User: The target is Caenorhabditis elegans vitellogenin-1 (vit-1): SVCKVQKNQIRTFDDVLYNTPLTTCYSLIAKDCSEEPTFAVLSKKTEKNSEEMIIKVIRGEQEIVAQLQNEEIRVKVDGKKILSEDYSAHQIERLGESDIVIELPEGEVRFDGYTIKTQLPSYSRKNQLCGLCGNNDDESTNEFYTSDNTETKDIEEFHRSYLLKNEECE

The starting antibody Fv, with heavy (HC) and light (LC) chains each numbered sequentially: VH: EVQLVQSGAEVKKPGSSVKVSCKASGGTFSNYAISWVRQAPGQGLEWMGVIIPIFGKANYAQKFQGRVTITADESTSTAYMELSSLRSEDTAVYYCARGKYRGSYFDYWGQGTLVTVSS VL: NFMLTQPHSVSESPGKTVTISCTRSSGSIASYYVQWYQQRPGSAPTTVIYEDNQRPSGVPDRFSGSIDSSSNSASLTISGLKTEDEADYYCQSYDSSTHWVVFGGGTKLTVL

A model of the two together, with the target as the first chain:
Amino acid sequence: SVCKVQKNQIRTFDDVLYNTPLTTCYSLIAKDCSEEPTFAVLSKKTEKNSEEMIIKVIRGEQEIVAQLQNEEIRVKVDGKKILSEDYSAHQIERLGESDIVIELPEGEVRFDGYTIKTQLPSYSRKNQLCGLCGNNDDESTNEFYTSDNTETKDIEEFHRSYLLKNEECE
Amino acid sequence: EVQLVQSGAEVKKPGSSVKVSCKASGGTFSNYAISWVRQAPGQGLEWMGVIIPIFGKANYAQKFQGRVTITADESTSTAYMELSSLRSEDTAVYYCARGKYRGSYFDYWGQGTLVTVSS
Amino acid sequence: NFMLTQPHSVSESPGKTVTISCTRSSGSIASYYVQWYQQRPGSAPTTVIYEDNQRPSGVPDRFSGSIDSSSNSASLTISGLKTEDEADYYCQSYDSSTHWVVFGGGTKLTVL
Repeated sequence: SVCKVQKNQIRTFDDVLYNTPLTTCYSLIAKDCSEEPTFAVLSKKTEKNSEEMIIKVIRGEQEIVAQLQNEEIRVKVDGKKILSEDYSAHQIERLGESDIVIELPEGEVRFDGYTIKTQLPSYSRKNQLCGLCGNNDDESTNEFYTSDNTETKDIEEFHRSYLLKNEECE
Repeated sequence: EVQLVQSGAEVKKPGSSVKVSCKASGGTFSNYAISWVRQAPGQGLEWMGVIIPIFGKANYAQKFQGRVTITADESTSTAYMELSSLRSEDTAVYYCARGKYRGSYFDYWGQGTLVTVSS
Repeated sequence: NFMLTQPHSVSESPGKTVTISCTRSSGSIASYYVQWYQQRPGSAPTTVIYEDNQRPSGVPDRFSGSIDSSSNSASLTISGLKTEDEADYYCQSYDSSTHWVVFGGGTKLTVL
């Protein structure tokens, strides 16, 4: 299953397409919400009217932040900038000049500054996914469960429940 | 204004547990790294562990593995540190501290919570 | 695991310059950022230097930080010492491969 975030839109793991104008505040894109979390993917815009994003991936014991800067992907692991020759030591692969893959315990995240693709195995039986990418369940099920696991028909309420507002962003 | 406000001082007996709270007010909580640091009387700072609340899994210093539990409640913007099997050498001021990410400096510190372990 | 070693105390007169060292026992000091915290008696620590040599807003430019890879150490330098600088100072580093934070033992600065 793949969730795609680009151009202020999300196509969820269950192939539901909706508009989500991300902000300069982080939003939770996808997370393992089981009792033993293994990953979380967050994203924000670089600027209010930009399609360019910053991604944060929390994976096991590491926090990875990536963004496109001067047409080159810049990666920080736990706040320390790392060079492309060191990516493999951190389970990160450079696919092209501005395109990377970050390994997850159960999948991967591909990012190029403008598009986030989170890919998980379709046969993952114990995942309890949450976030703007939905829960990766039966297509007949409503995708819009808020962060407190309440079903809603209101896309704005759904989006707001995963938005991490603070004094440094809007 | 961001503040980290901790629960009040406690007096505990050896063998018991203590749970200290750290509430973030005036600011954000969930995607920051919340660390716990203690300081015994006349001694230096000792890191105990960290949690990023949105992720929900804590990391602990090896010395405290098995005795410390760090949790967070996003709905109340509160982190908790529980230390079990208390000994007199656990008498200390316990601080919570926030950083933007695990590798960053601590930009805000709680006021500290004195835990006294005595018979 | 590694240790950060600081002198137990330093003293110096107002107007003078003091340097507090922070030596890493294993692994390179340059591999991870070093922070410095000031702690006055009865108070929580506050940051005076982060990411080796950066000052938070409000910290005077007479506080500076540096890294010396050859001695595997970090230094906090305080010039133009004032009596208000009398405090305990801690260095701190992080190791992302082991996911732990290490503080130095602390240095008591006395301004006489």

Advisor: All structures and binding effects discussed here are inferred by computation, not observed.

User: What do HC F55W and HC K57T do?

Advisor: Predicted binding is unchanged and poor. Neither the starting design nor this variant, with its larger ring and lost positive charge in CDR-H2, settles into a reliable pose.

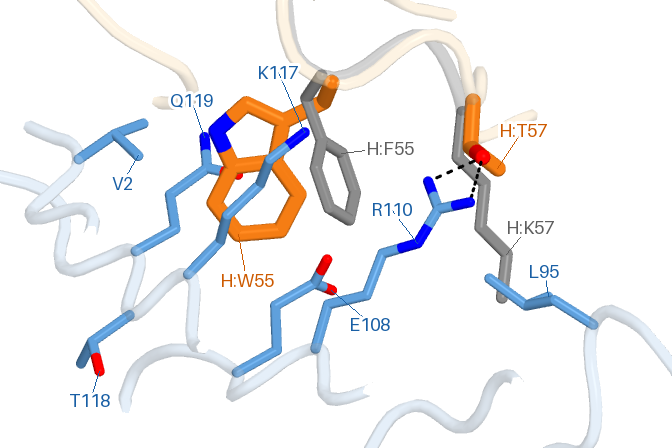
HC F55W and K57T near target E108, R110 and K117, with the old binder overlaid on the new pose (old side chains gray, new orange, target blue). Each close-up shows one of several predicted models, with close polar atoms joined by dashes; the description keeps to bonds found in a majority of the models.

User: And HC N31T with HC K57T?

Advisor: Predicted binding stays just as weak. Threonines in CDR-H1 and CDR-H2 yield no trustworthy contacts to interpret.

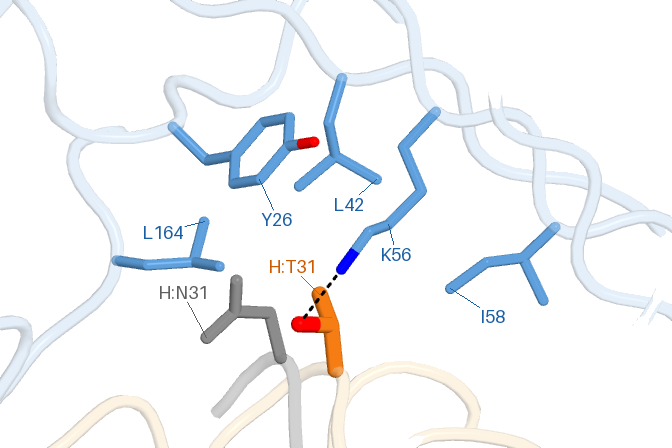
HC N31T with target Y26, K56 and L164.

User: What about HC I54F with HC K57T?

Advisor: Again, predicted binding is unchanged. An aromatic ring in place of the branched CDR-H2 side chain leaves the placement uncertain, so the starting design remains the parent.

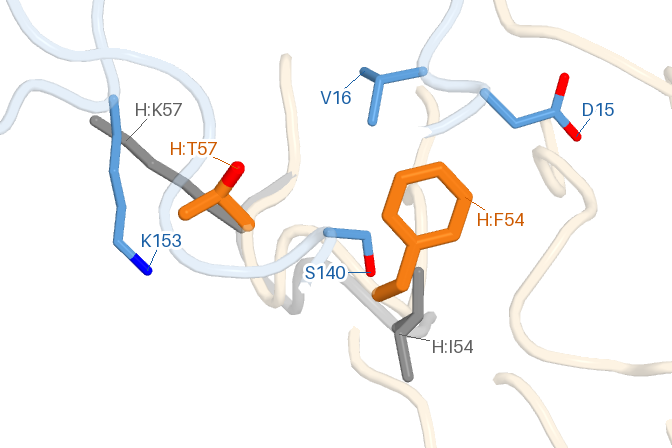
Overlay of HC I54F and K57T near target D15, V16 and K153.

User: Suppose HC K57T comes with LC Y32N and LC W100I.

Advisor: This is predicted to boost binding greatly, and the variant becomes the parent. A defined pose emerges, although HC T57 only grazes target P37, LC N32 only grazes target K80, and LC I100 makes no lasting contact.

These contacts hardly explain the gain. Since HC K57T does not rescue the earlier variants, removing one or both bulky aromatics from CDR-L1 and CDR-L3 may be what lets the antibody seat itself.

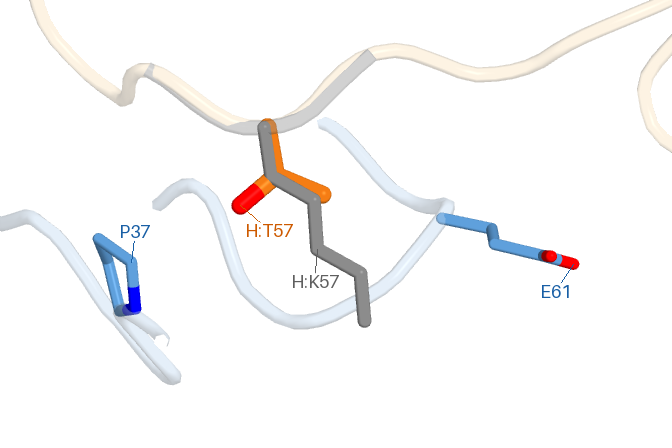
HC K57T with target P37 and E61.

User: From there, what about HC I52M, LC N32Y and LC I100W?

Advisor: Predicted binding is sharply reduced. In the parent, HC I52 rests against target I58 and E63. With a flexible methionine there and both LC aromatics restored, no dependable pose remains, and either change could be responsible.

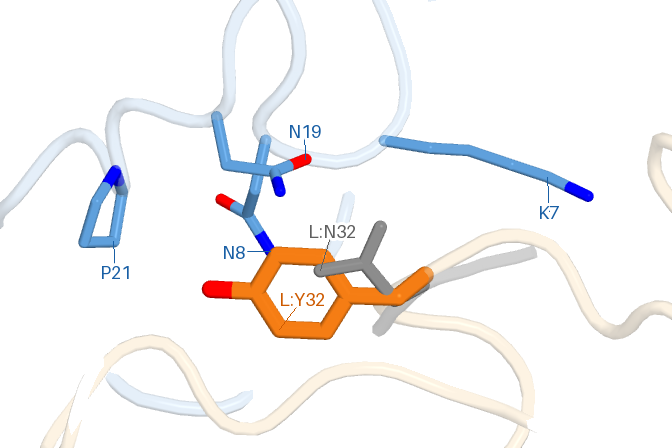
Overlay of LC N32Y near target K7, N8 and N19.

User: And HC N31R with LC N32Y and LC I100W?

Advisor: These are predicted to destabilize the complex severely. The parent's HC N31 lies against target L164 and hydrogen-bonds through its backbone to target K56, whereas the variant has no clear placement. Arginine might repel that lysine, but its effect is not isolated.

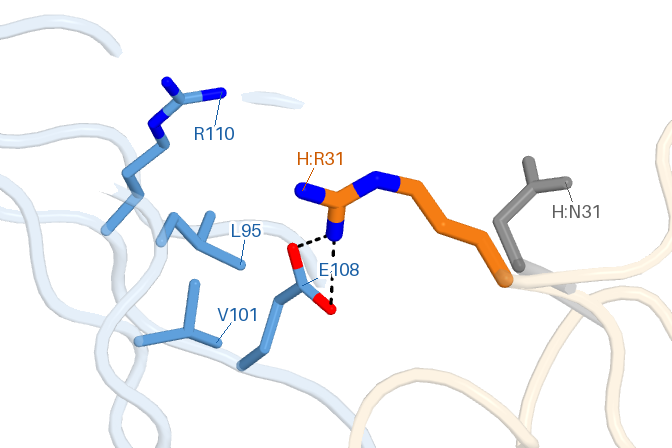
Overlay of HC N31R near target L95, E108 and R110.

User: What if the LC is left alone, with HC N31D, I52M and A58P?

Advisor: Predicted binding is much reduced. HC D31 trades the contacts with target K56 and L164 for a hydrogen bond to N166. HC M52 keeps target I58 but loses E63, and HC position 58 has no stable contact either way.

Although HC T28 and T57 gain hydrogen bonds, CDR-H3 loosens: HC Y101 leaves target E63 and V65, and HC R102 loses its backbone bond to E63. Methionine may fit less well than isoleucine, though the three substitutions cannot be separated.

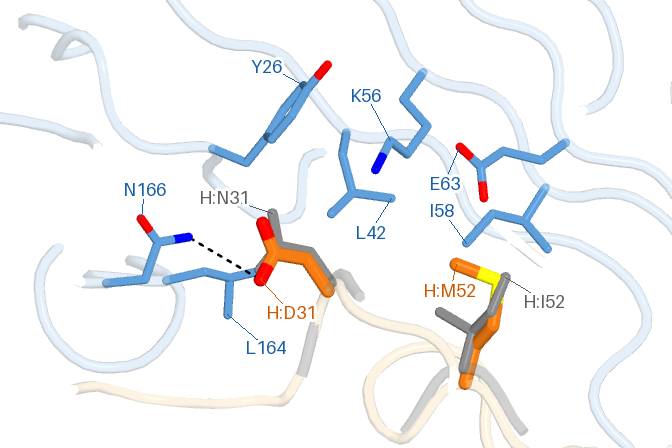
HC N31D and I52M with target K56, I58, E63 and N166.

User: How does HC I54M fare with LC N32Y and LC I100W?

Advisor: The set is predicted to diminish binding greatly. The parent's HC I54 nestles among target L28, L42 and L164, with its backbone bonded to target K31. Methionine is also hydrophobic, yet the pose becomes unreliable, which casts further suspicion on the LC pair.

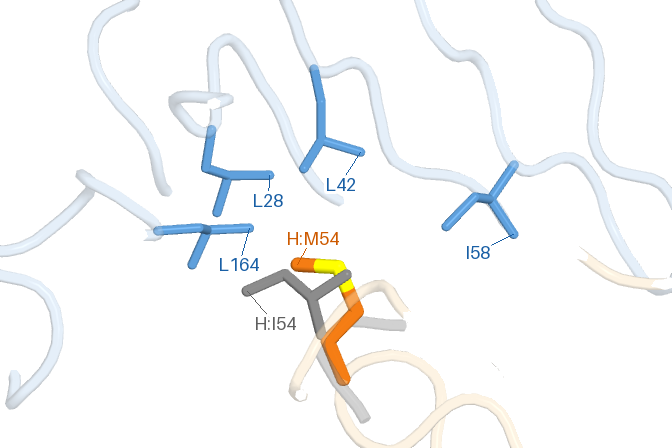
HC I54M with target L28, L42 and L164.

User: And HC K100R with LC N32Y and LC I100W?

Advisor: Predicted binding again falls steeply. HC K100 in CDR-H3 forms a salt bridge with target E168 in the parent. Arginine preserves the charge, but no convincing pose survives. Every variant restoring both LC aromatics shares this fate, suggesting a common cause.

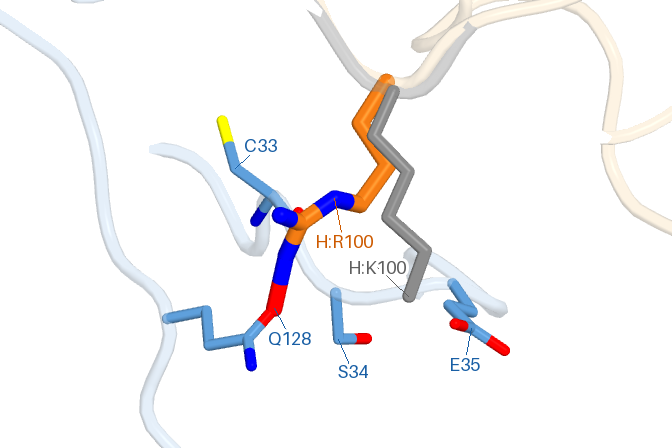
Overlay of HC K100R near target S34, E35 and Q128.

User: What do HC T28P, V50A and G99S do?

Advisor: Predicted binding is improved, and all three carry forward into the new parent. HC T28 touches target L164 and K165, sharing a backbone hydrogen bond with the latter, while proline lies against target N166 and E168 instead. HC positions 50 and 99 make no persistent contact before or after.

HC G27 gains a backbone bond to target E167 and HC F55 reaches target G60, while HC Y32 loses its bond to target E168 and HC I52 leaves target E63. Proline may stiffen CDR-H1 in a shape that suits this target loop, but the other substitutions could act indirectly.

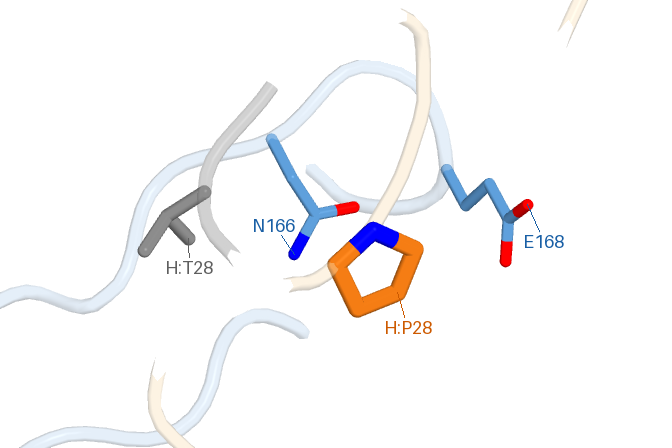
Overlay of HC T28P near target N166 and E168.

User: What about HC G27R, S30K, N31V, K100E and Y101K together?

Advisor: They are predicted to destabilize the complex badly. In the parent, HC G27 bonds to target E167, HC S30 and N31 touch target L164, and HC N31 also bonds to target K56. HC K100 merely brushes target K56 and E63, but HC Y101 spreads across target E63, V65, K76 and G79.

The variant has no settled pose. Losing the tyrosine's broad ring or the glycine's backbone freedom could matter, but too much changes to assign blame.

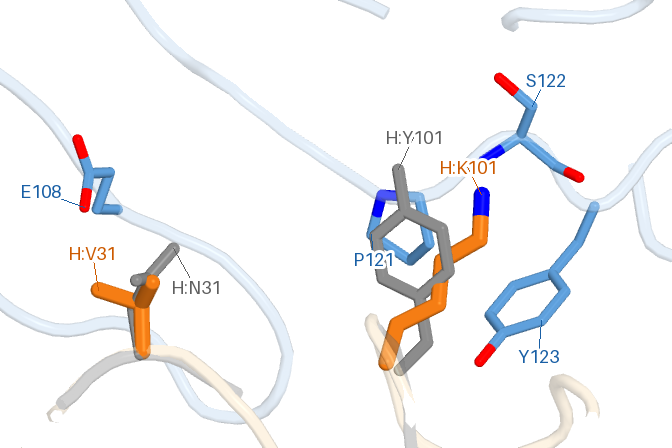
Overlay of HC Y101K and N31V near target E108, P121 and Y123.

User: And HC G26Y, I54E and K100N with LC Y33Q?

Advisor: Predicted binding is greatly reduced, and the antibody docks differently. HC E54 abandons target L28 and L42 for salt bridges with R110 and K117, and HC N100 hydrogen-bonds to target E108. LC position 33 goes from resting on target K80 to skimming E103 through P105, while HC position 26 loses its faint contact with target E167 and E168.

A charge is probably unwelcome among the leucines, and the new salt bridges do not appear to compensate.

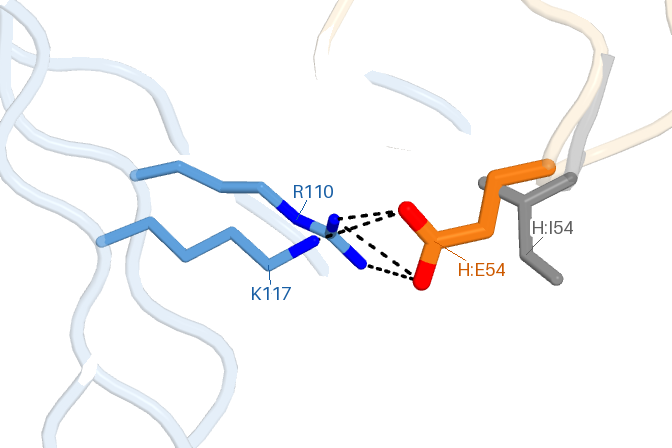
Overlay of HC I54E near target R110 and K117.

User: What happens with HC N31D, A58P, N59H and Y105A plus LC I100Y?

Advisor: This variant is predicted to stabilize the complex and becomes the parent. HC D31 keeps the backbone bond to target K56 and the contact with L164, adding a salt bridge to K56 and packing against Y26. HC H59 hydrogen-bonds to and leans on target E61, which asparagine scarcely reaches. The other three positions still lack steady contacts. Elsewhere, HC T57 bonds to the backbone of target P37, HC R102 packs against target E63, and LC H99 meets target Q62.

Charge pairing and histidine's reach plausibly help. However, HC N31D and A58P also occur in a much poorer variant alongside HC I52M, without that salt bridge, so any benefit seems to depend on context.

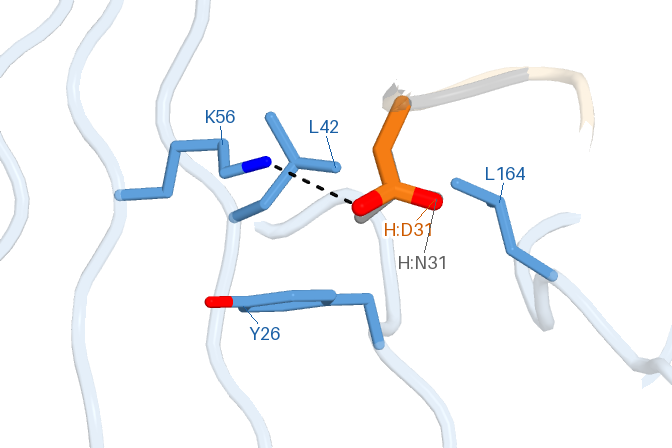
HC N31D with target Y26, K56 and L164.

User: And HC I52Y alone?

Advisor: This single substitution is predicted to diminish binding drastically. Isoleucine sits against target I58, whereas tyrosine leaves no credible pose. Together with the methionine variants, this suggests that the site prefers a compact, branched side chain.

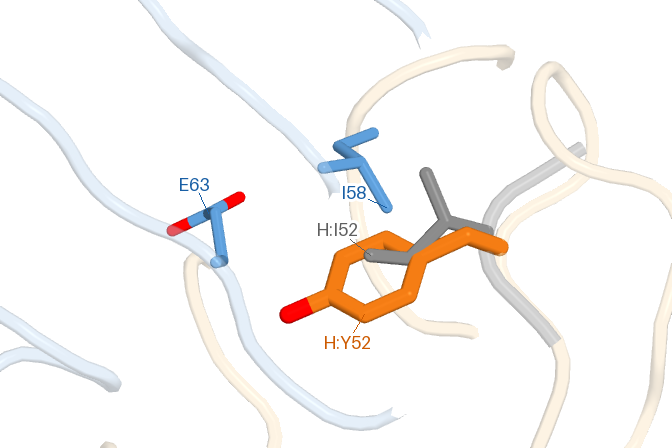
HC I52Y with target I58 and E63.

User: Which design is best overall, and what does this target want?

Advisor: The current parent is best, with predicted binding far better than at the start. It carries HC T28P, N31D, V50A, K57T, A58P, N59H, G99S and Y105A, plus LC Y32N and W100Y.

Its sequence is: VH: EVQLVQSGAEVKKPGSSVKVSCKASGGPFSDYAISWVRQAPGQGLEWMGAIIPIFGTPHYAQKFQGRVTITADESTSTAYMELSSLRSEDTAVYYCARSKYRGSAFDYWGQGTLVTVSS VL: NFMLTQPHSVSESPGKTVTISCTRSSGSIASNYVQWYQQRPGSAPTTVIYEDNQRPSGVPDRFSGSIDSSSNSASLTISGLKTEDEADYYCQSYDSSTHYVVFGGGTKLTVL

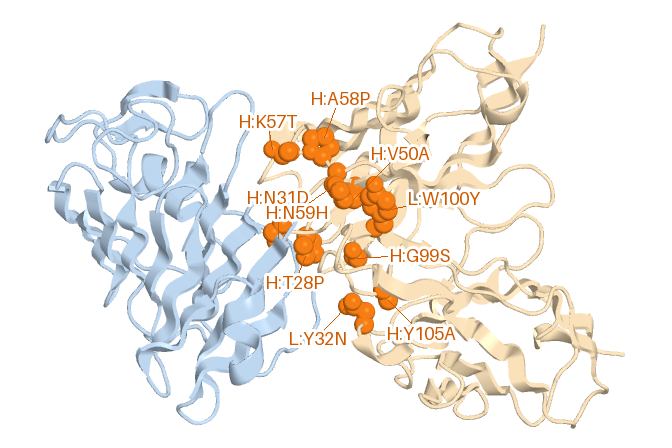
The final complex, with the target pale blue, the binder pale orange and substituted side chains as orange spheres.

The predictions favor a hydrophobic CDR-H2: HC I52 on target I58, HC I54 among target L28, L42 and L164, and aromatic HC F55 against target P37 through F39. Around it, they favor HC G27 and P28 along target N166 through E168, an acidic HC 31 facing target K56, and hydrogen-bonding HC T57 and H59 at target P37 and E61.

In CDR-H3, the ring of HC Y101 covers target E63 and V65, while HC R102 bonds to the backbone of target G60 and E61. LC Y33, Y94 and H99 add contacts with target K80, D78 and E61, respectively.

The predictions disfavor tyrosine at HC 52. On evidence from combined substitutions only, they also argue against methionine there, a charge at HC 54 or HC 101, and pairing LC Y32 with LC W100.